# Designing a minibinder against a charged face of arsenate reductase

This site on arsenate reductase from Pseudomonadota posed a problem of polar chemistry. It was rich in arginine, with threonine, serine and glutamine close by, and a binder that covers such groups must replace the hydrogen bonds they make with water. All structures and effects here were computed, and none came from a binding measurement.

Target sequence: MTSHITLYGLKNCDTMRKAGRWLTQAGLDWQLHDWRRDGVPAALLRELAGKLGWEKLLNRTSQTWRQLPEAERQALLQASGAEAQARALKLMQAHPALIRRPVLQLRTEKEGKTRFLLRFSPETYAEFFAGNNF

Starting binder, 89 residues: QLLKKEKAMKKIDELEKYSSKPSKKRDEAIKDFEDFVSELFEQNPNGFSEKDIQDLMELLDDLFAKIKDDIPGFDYDKFKKEMKDIFKQ

Predicted starting complex, target first:
Amino acid sequence: MTSHITLYGLKNCDTMRKAGRWLTQAGLDWQLHDWRRDGVPAALLRELAGKLGWEKLLNRTSQTWRQLPEAERQALLQASGAEAQARALKLMQAHPALIRRPVLQLRTEKEGKTRFLLRFSPETYAEFFAGNNF
Amino acid sequence: QLLKKEKAMKKIDELEKYSSKPSKKRDEAIKDFEDFVSELFEQNPNGFSEKDIQDLMELLDDLFAKIKDDIPGFDYDKFKKEMKDIFKQ
Repeated sequence: MTSHITLYGLKNCDTMRKAGRWLTQAGLDWQLHDWRRDGVPAALLRELAGKLGWEKLLNRTSQTWRQLPEAERQALLQASGAEAQARALKLMQAHPALIRRPVLQLRTEKEGKTRFLLRFSPETYAEFFAGNNF
Repeated sequence: QLLKKEKAMKKIDELEKYSSKPSKKRDEAIKDFEDFVSELFEQNPNGFSEKDIQDLMELLDDLFAKIKDDIPGFDYDKFKKEMKDIFKQ
């Protein structure tokens, strides 16, 4: 049965290396999607926002957020609903460092299911794969 | 800069491992701070400005305000000074 595991983020980040090492040590085949090398597809970002919420995806603690023009930050902070999501996704597409990382994707062909997990820890990854549906 | 990054990440690991009690809020806040530190090194391969260090100290204060109840007895003043010294070298 075929499963596709993808780890999304920025290649040179320490947490990405830790997540990748865990997956390899668990005997899992996985692929890296580096936002800067491989891009940030709009359809993927919309799917992530739909399943995780744009508020969880957007890292407003990041230095990139602090360096944004004030007008761009305020435009998002004053928006709501679908407008806020659209503005957040546009910012993340333009500035991939705003996307919290890693994002783990598991796609199984048997059920046609795609599952996501945001952030890495050994415990959450172990729980994620222990569900018998990977 | 690689040695400085290794030292900074080791300090953050010490903070992460300080309490064995699970706390998703603490862990997420620490990971956000770790990303910030990684970003500073990526953006500044040749050194840090005074503003960079001030931003780091502000975010470190914000981090501790969020997690202090989850790390009782942790010596924040020592940690903050050691982090500042790493970046000032």

The binder met the target mainly through helix 2, with helices 1 and 3 contributing. Each mutant was built from, and compared with, the working design, meaning the best one up to that point.

## Asp32→Trp and Asp52→Gln

Asp32→Trp with Asp52→Gln was computed to be strongly unfavorable, and the mutant could not be placed reliably on the target. Binder Asp32 had rested against target Thr61 and formed salt bridges with Arg100 and Arg119, whereas Asp52 only grazed target Gln63. A bulky, neutral indole cannot replace those bridges, making position 32 the likelier cause, though the changes were not separated.

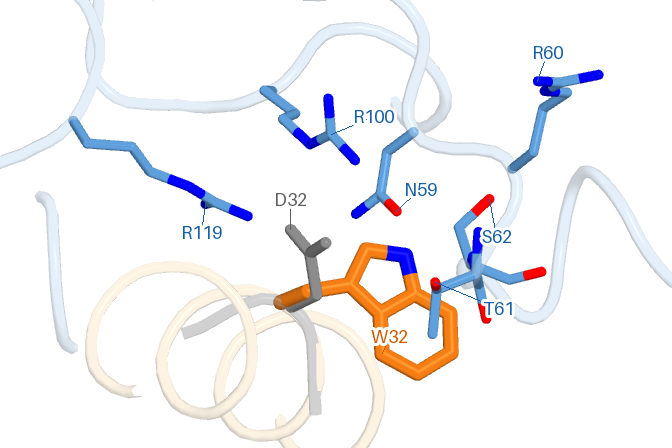
Asp32→Trp overlaid on the earlier pose near target Thr61, Arg100 and Arg119, with the old side chain gray, the new one orange and target residues blue. In every panel, a dashed line is a polar contact in that particular model; the text counts only contacts that most of the models share.

## Leu40→Thr and Glu42→Ser

The mutant carrying Leu40→Thr and Glu42→Ser performed about the same in silico and was not kept. Binder Leu40 had leaned on target Gln63, and threonine hydrogen-bonded to it instead. Serine at 42 gave up glutamate's salt bridge to target Arg36. Either the effects offset each other or neither mattered much.

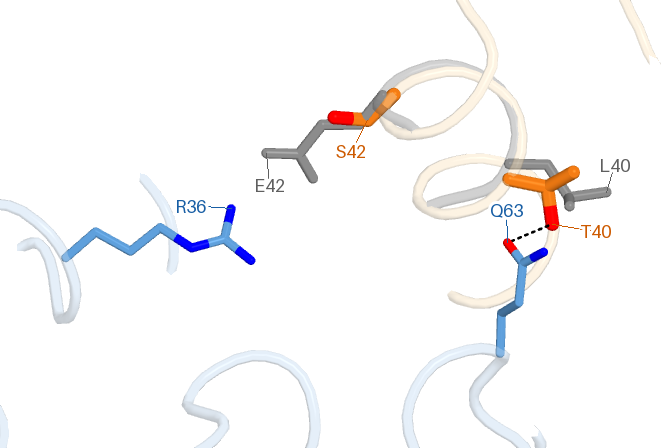
Leu40→Thr and Glu42→Ser with target Gln63 and Arg36.

## Asp13→Glu and Asp32→Glu

With Asp13→Glu and Asp32→Glu, the binder was far less likely to bind, by the model. No dependable complex emerged. Binder Asp13 had paired with target Lys18, and Asp32 with Arg100 and Arg119. Both changes preserved charge but added a methylene, suggesting that the reach of at least one carboxylate mattered.

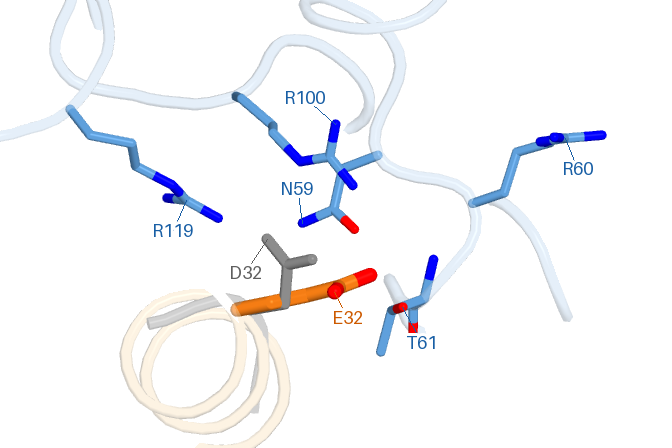
Asp32→Glu superimposed on the earlier pose, beside target Thr61, Arg100 and Arg119.

## Leu59→Asp and Lys66→Glu

Leu59→Asp plus Lys66→Glu underperformed badly in silico, leaving the binding geometry uncertain. In binder helix 3, Leu59 had sat against target Thr61, which Lys66 just brushed. Two new acids might seem suited to a basic site, but aspartate may have put a poorly solvated charge where a nonpolar surface was needed. The charge reversal at 66 could also have contributed.

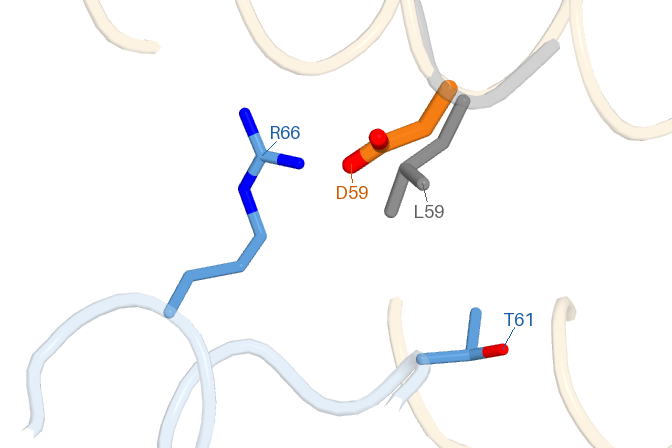
Leu59→Asp overlaid on the earlier pose, with target Thr61 and Arg66.

## Phe36→Asn and Glu42→Lys

Combining Phe36→Asn with Glu42→Lys was expected to reduce affinity sharply, and the model found no convincing placement. Binder Phe36 had covered target Ser62 and Gln63, a surface too broad for asparagine to match. Lysine at 42 put a positive charge in place of the partner of target Arg36. Lost packing and repulsion were both plausible causes.

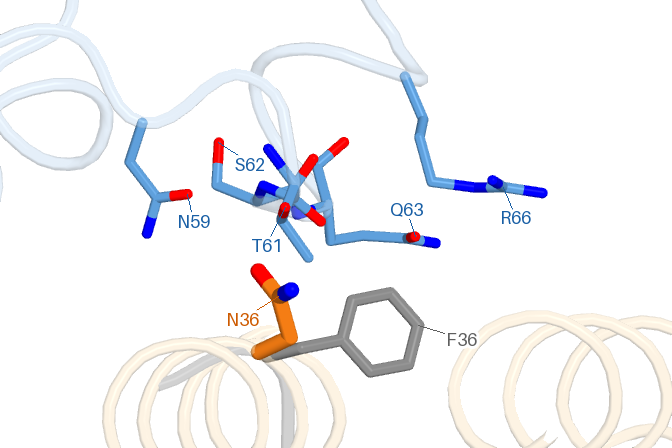
Phe36→Asn laid onto the earlier pose, near target Ser62, Gln63 and Arg66.

## Glu28→Arg and Glu34→Asp

The pair Glu28→Arg and Glu34→Asp was computed to be highly unfavorable, with no trustworthy pose. Binder Glu28 had no persistent target partner, while Glu34 bridged to target Lys18 but lay near the like-charged Asp14. Shortening it may have disturbed that balance, or Arg28 may have been repelled by the basic target surface.

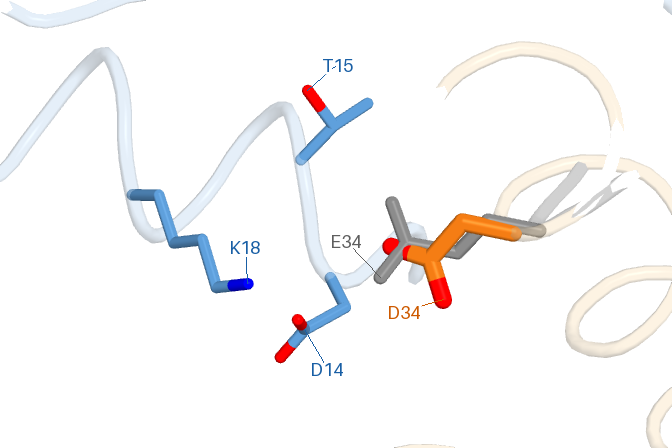
Glu34→Asp overlaid on the earlier pose, with target Asp14, Thr15 and Lys18.

## Lys31→Phe and Leu59→Phe

Lys31→Phe together with Leu59→Phe outperformed the starting binder in silico and became the working design. Binder Lys31 had lain against target Arg119 and hydrogen-bonded to the backbone of Phe120. Phenylalanine lost that bond but kept the Arg119 contact, offering a ring that can suit a guanidinium better than another cation does. Phe59 retained the contact with target Thr61, perhaps covering it more fully. Neither change could be credited alone.

Elsewhere, binder Lys5, Asp52 and Asp62 gained polar contacts with target Asp14, Gln63 and Arg66, respectively. Binder Asp13, Asp35 and Asp55 lost their bridges to Lys18, Arg101 and Arg66.

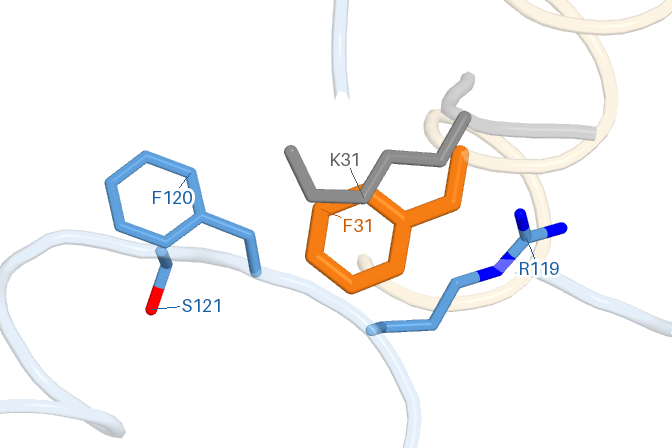
Lys31→Phe beside target Arg119, Phe120 and Ser121.

## Glu39→Lys

Glu39→Lys made the binder much less likely to bind, by the model, and was discarded. Binder Glu39 had hydrogen-bonded to the backbone of target Gln63 and Thr64 and to the Thr64 side chain. A carboxylate accepts bonds from backbone NH groups, whereas lysine's ammonium only donates, which probably explains why no reliable pose remained.

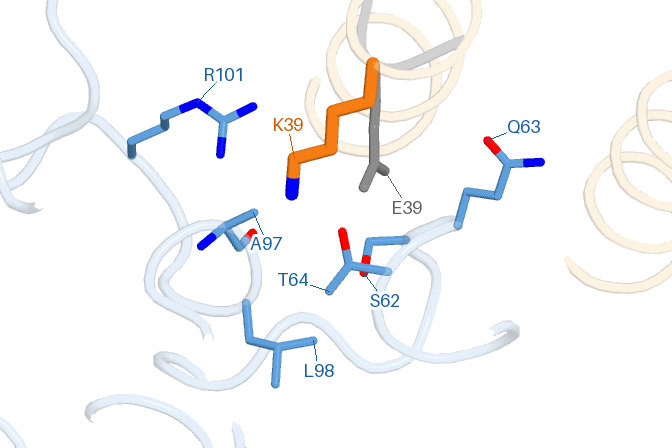
Glu39→Lys superimposed on the earlier pose, near target Ser62, Gln63 and Thr64.

## Ser20→Gly

Ser20→Gly was expected to enhance affinity substantially and was carried forward. Neither residue at this binder loop position made lasting contact with the target. Binder Asp35 regained its bridge to target Arg101 and Asp55 settled against Arg66, while Asp52 lost its bond to Gln63. Glycine allows backbone angles that are difficult for serine and may have eased the helices into place, but direct contacts did not explain the gain.

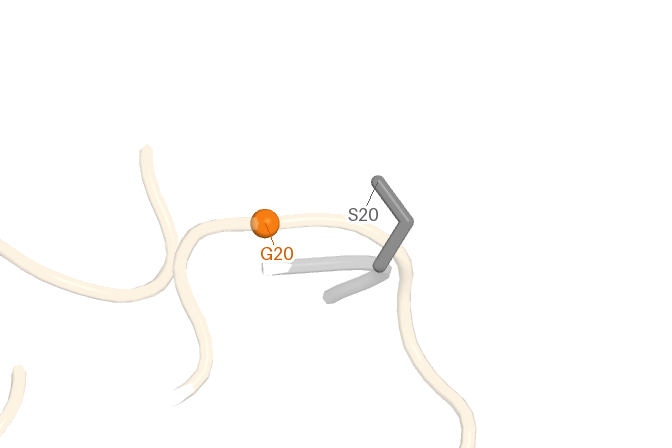
Ser20→Gly with the old binder laid onto the new pose, and no target residue near enough to draw.

## Asp32→Glu

On its own, Asp32→Glu was computed to be very unfavorable. Glutamate still touched target Thr61 and paired with Arg100, but the bridge to Arg119 was gone. Other contacts rearranged: binder Glu34 gained a bridge to target Lys18, for example, while Phe31 left Phe120 and Leu40 left Gln63. Aspartate's shorter reach apparently let it engage both arginines, which would also fit the earlier failures involving this position.

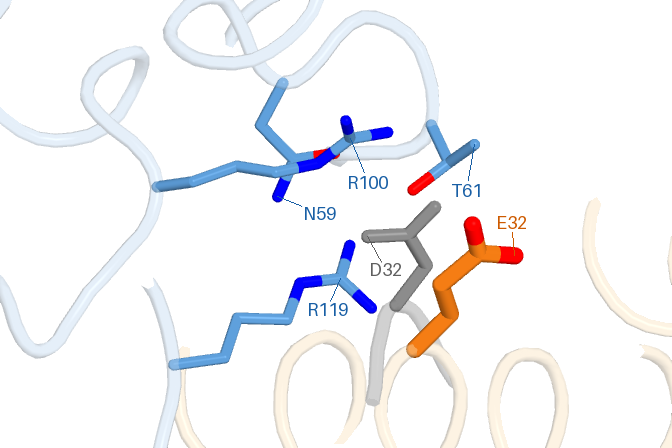
Asp32→Glu with target Asn59, Thr61, Arg100 and Arg119.

## Glu39→Arg

The Glu39→Arg mutant underperformed by a wide margin in silico. In the working design, binder Glu39 nestled against target Ser62 and Gln63 while bonding to Thr64 and the adjacent backbone. Arginine, a larger, positively charged donor, was presumably unable to take over as acceptor, and the complex was left ill-defined.

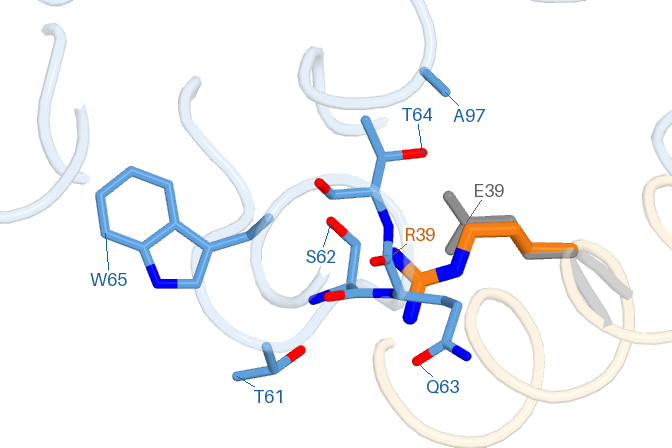
Glu39→Arg overlaid on the earlier pose, among target Ser62, Gln63, Thr64 and Ala97.

## Glu39→Gln

Glu39→Gln was expected to reduce affinity greatly, again without a credible pose. Glutamine nearly matches glutamate in shape, but is neutral and swaps one accepting oxygen for a donating NH2. The bonds to target Gln63 and Thr64 thus seemed to need the full carboxylate.

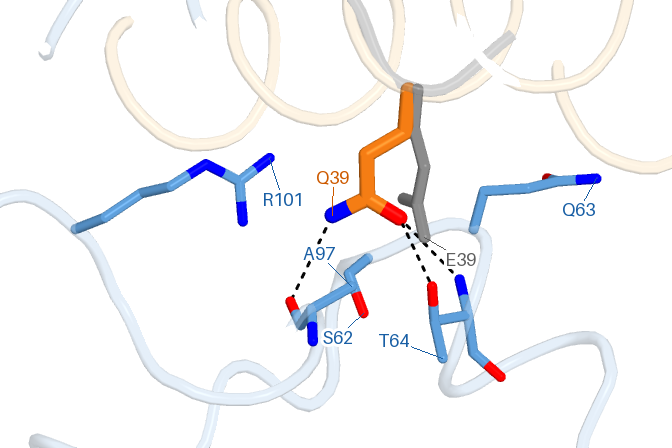
Glu39→Gln near target Ser62, Gln63, Thr64 and Arg101.

## Glu28→Ile

By the model, Glu28→Ile left the binder far less likely to bind. In the working design, binder Glu28 now formed a salt bridge with target Arg119, and isoleucine offered only nonpolar contact there. Binder Asp35 also lost its bridge to Arg119, and new polar contacts elsewhere did not compensate. A negative charge beside this arginine appeared valuable, consistent with the earlier Glu28→Arg mutant.

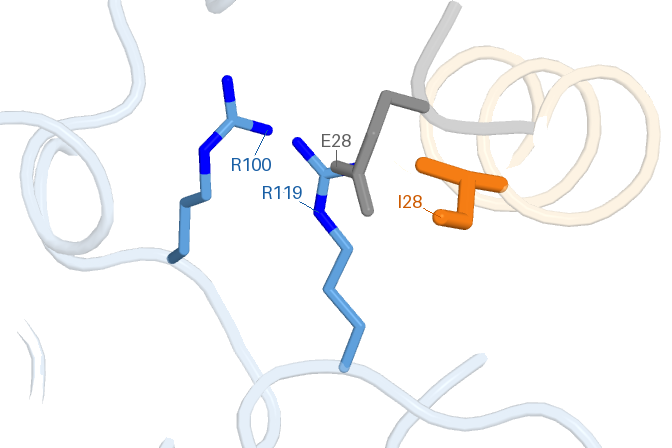
Glu28→Ile beside target Arg100 and Arg119.

## Lys5→Leu and Asp32→Glu

Lys5→Leu with Asp32→Glu was computed to be severely unfavorable and yielded no reliable complex. Leucine could not maintain the salt bridge from binder Lys5 to target Asp14, and the change at 32 again lengthened the partner of Arg100 and Arg119. Since Asp32→Glu alone had been so costly, the effect of Lys5→Leu remained unclear.

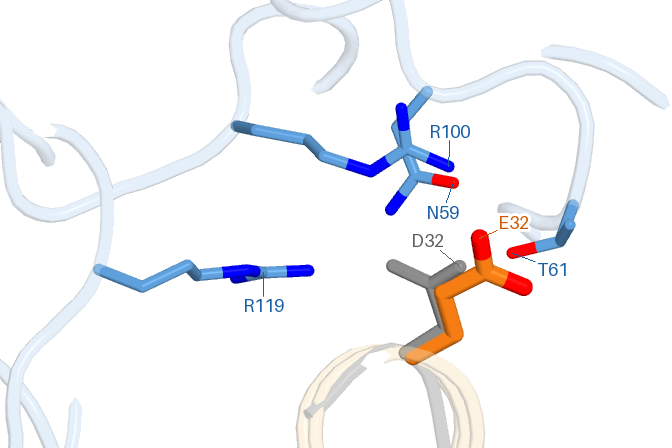
Asp32→Glu laid onto the earlier pose, with target Thr61, Arg100 and Arg119.

## Glu34→Ser and Ser38→Asp

The mutant with Glu34→Ser and Ser38→Asp outperformed the working design in silico and replaced it. Neither original binder residue had a consistent target partner at this stage. Ser34 only skimmed target Asp14, while Asp38 rested on Cys13 and hydrogen-bonded to the Asp14 backbone. Moving the acid one helical turn plausibly gave it a backbone NH to bind, though the changes were not tested separately.

Binder Met9 also reached target Asp14, and binder Asp13 regained its bridge to Lys18 while approaching the like-charged Asp14. Binder Asp55 moved off target Arg66.

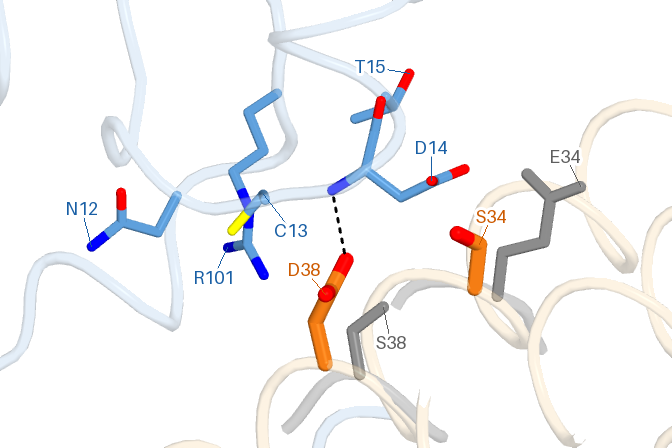
Ser38→Asp and Glu34→Ser with target Asn12, Cys13, Asp14 and Thr15.

## Glu39→Ala

Glu39→Ala was expected to reduce affinity drastically. Binder Glu39 had fitted against target Ser62, Gln63 and Ala97, with hydrogen bonds to Gln63 and Thr64. Alanine kept none of this and made only a glancing contact with Arg101. New bonds from binder Asp35, Asp52 and Asp55 did not make up the loss. Because even a small, neutral residue fared poorly, the missing carboxylate was the simplest explanation for all the results at 39.

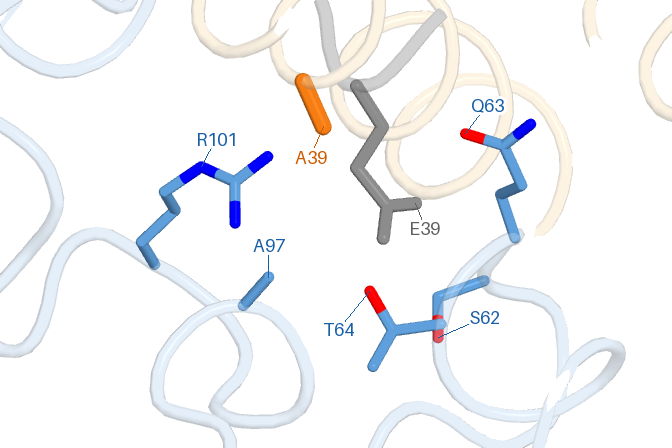
Glu39→Ala with target Ser62, Gln63, Thr64, Ala97 and Arg101.

## The final design

The best design carried Ser20→Gly, Lys31→Phe, Glu34→Ser, Ser38→Asp and Leu59→Phe. It far outperformed the starting binder in silico, and its interface was predicted with confidence.

Final sequence: QLLKKEKAMKKIDELEKYSGKPSKKRDEAIFDFSDFVDELFEQNPNGFSEKDIQDLMEFLDDLFAKIKDDIPGFDYDKFKKEMKDIFKQ

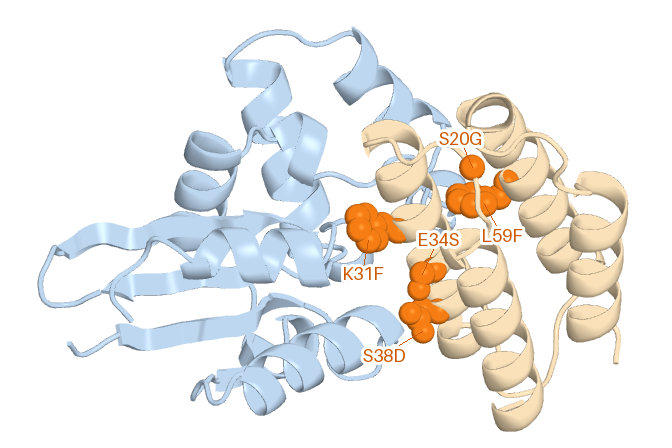
The final complex, with the target pale blue, the binder pale orange and side chains that differ from the start as orange spheres.

## What this target wants from a binder

The predictions favored precisely placed carboxylates on binder helix 2. The clearest needs were glutamate at 39, bonding to target Thr64 and the Gln63–Thr64 backbone, and aspartate at 32, spanning Arg100 and Arg119. An acid at 28 was also preferred, while Asp35 paired with Arg101 and Arg119 but was never varied.

Around these, the model favored phenylalanines at binder positions 31, 36 and 59, against target Arg119, Ser62–Gln63 and Thr61, respectively, and Asp38 with Ser34 near target Cys13 and Asp14. That evidence came only from paired changes. Glycine at loop position 20 was beneficial without directly engaging the target, and positions 40 and 42 tolerated small polar residues together.

The predictions argued against removing the acid at 28 or 39, lengthening the one at 32 and, less certainly, adding cations opposite the target's arginines or acids at 59 and 66. Matching charge was not enough, as the favored side chains also had the length and hydrogen-bonding pattern to fit their partners.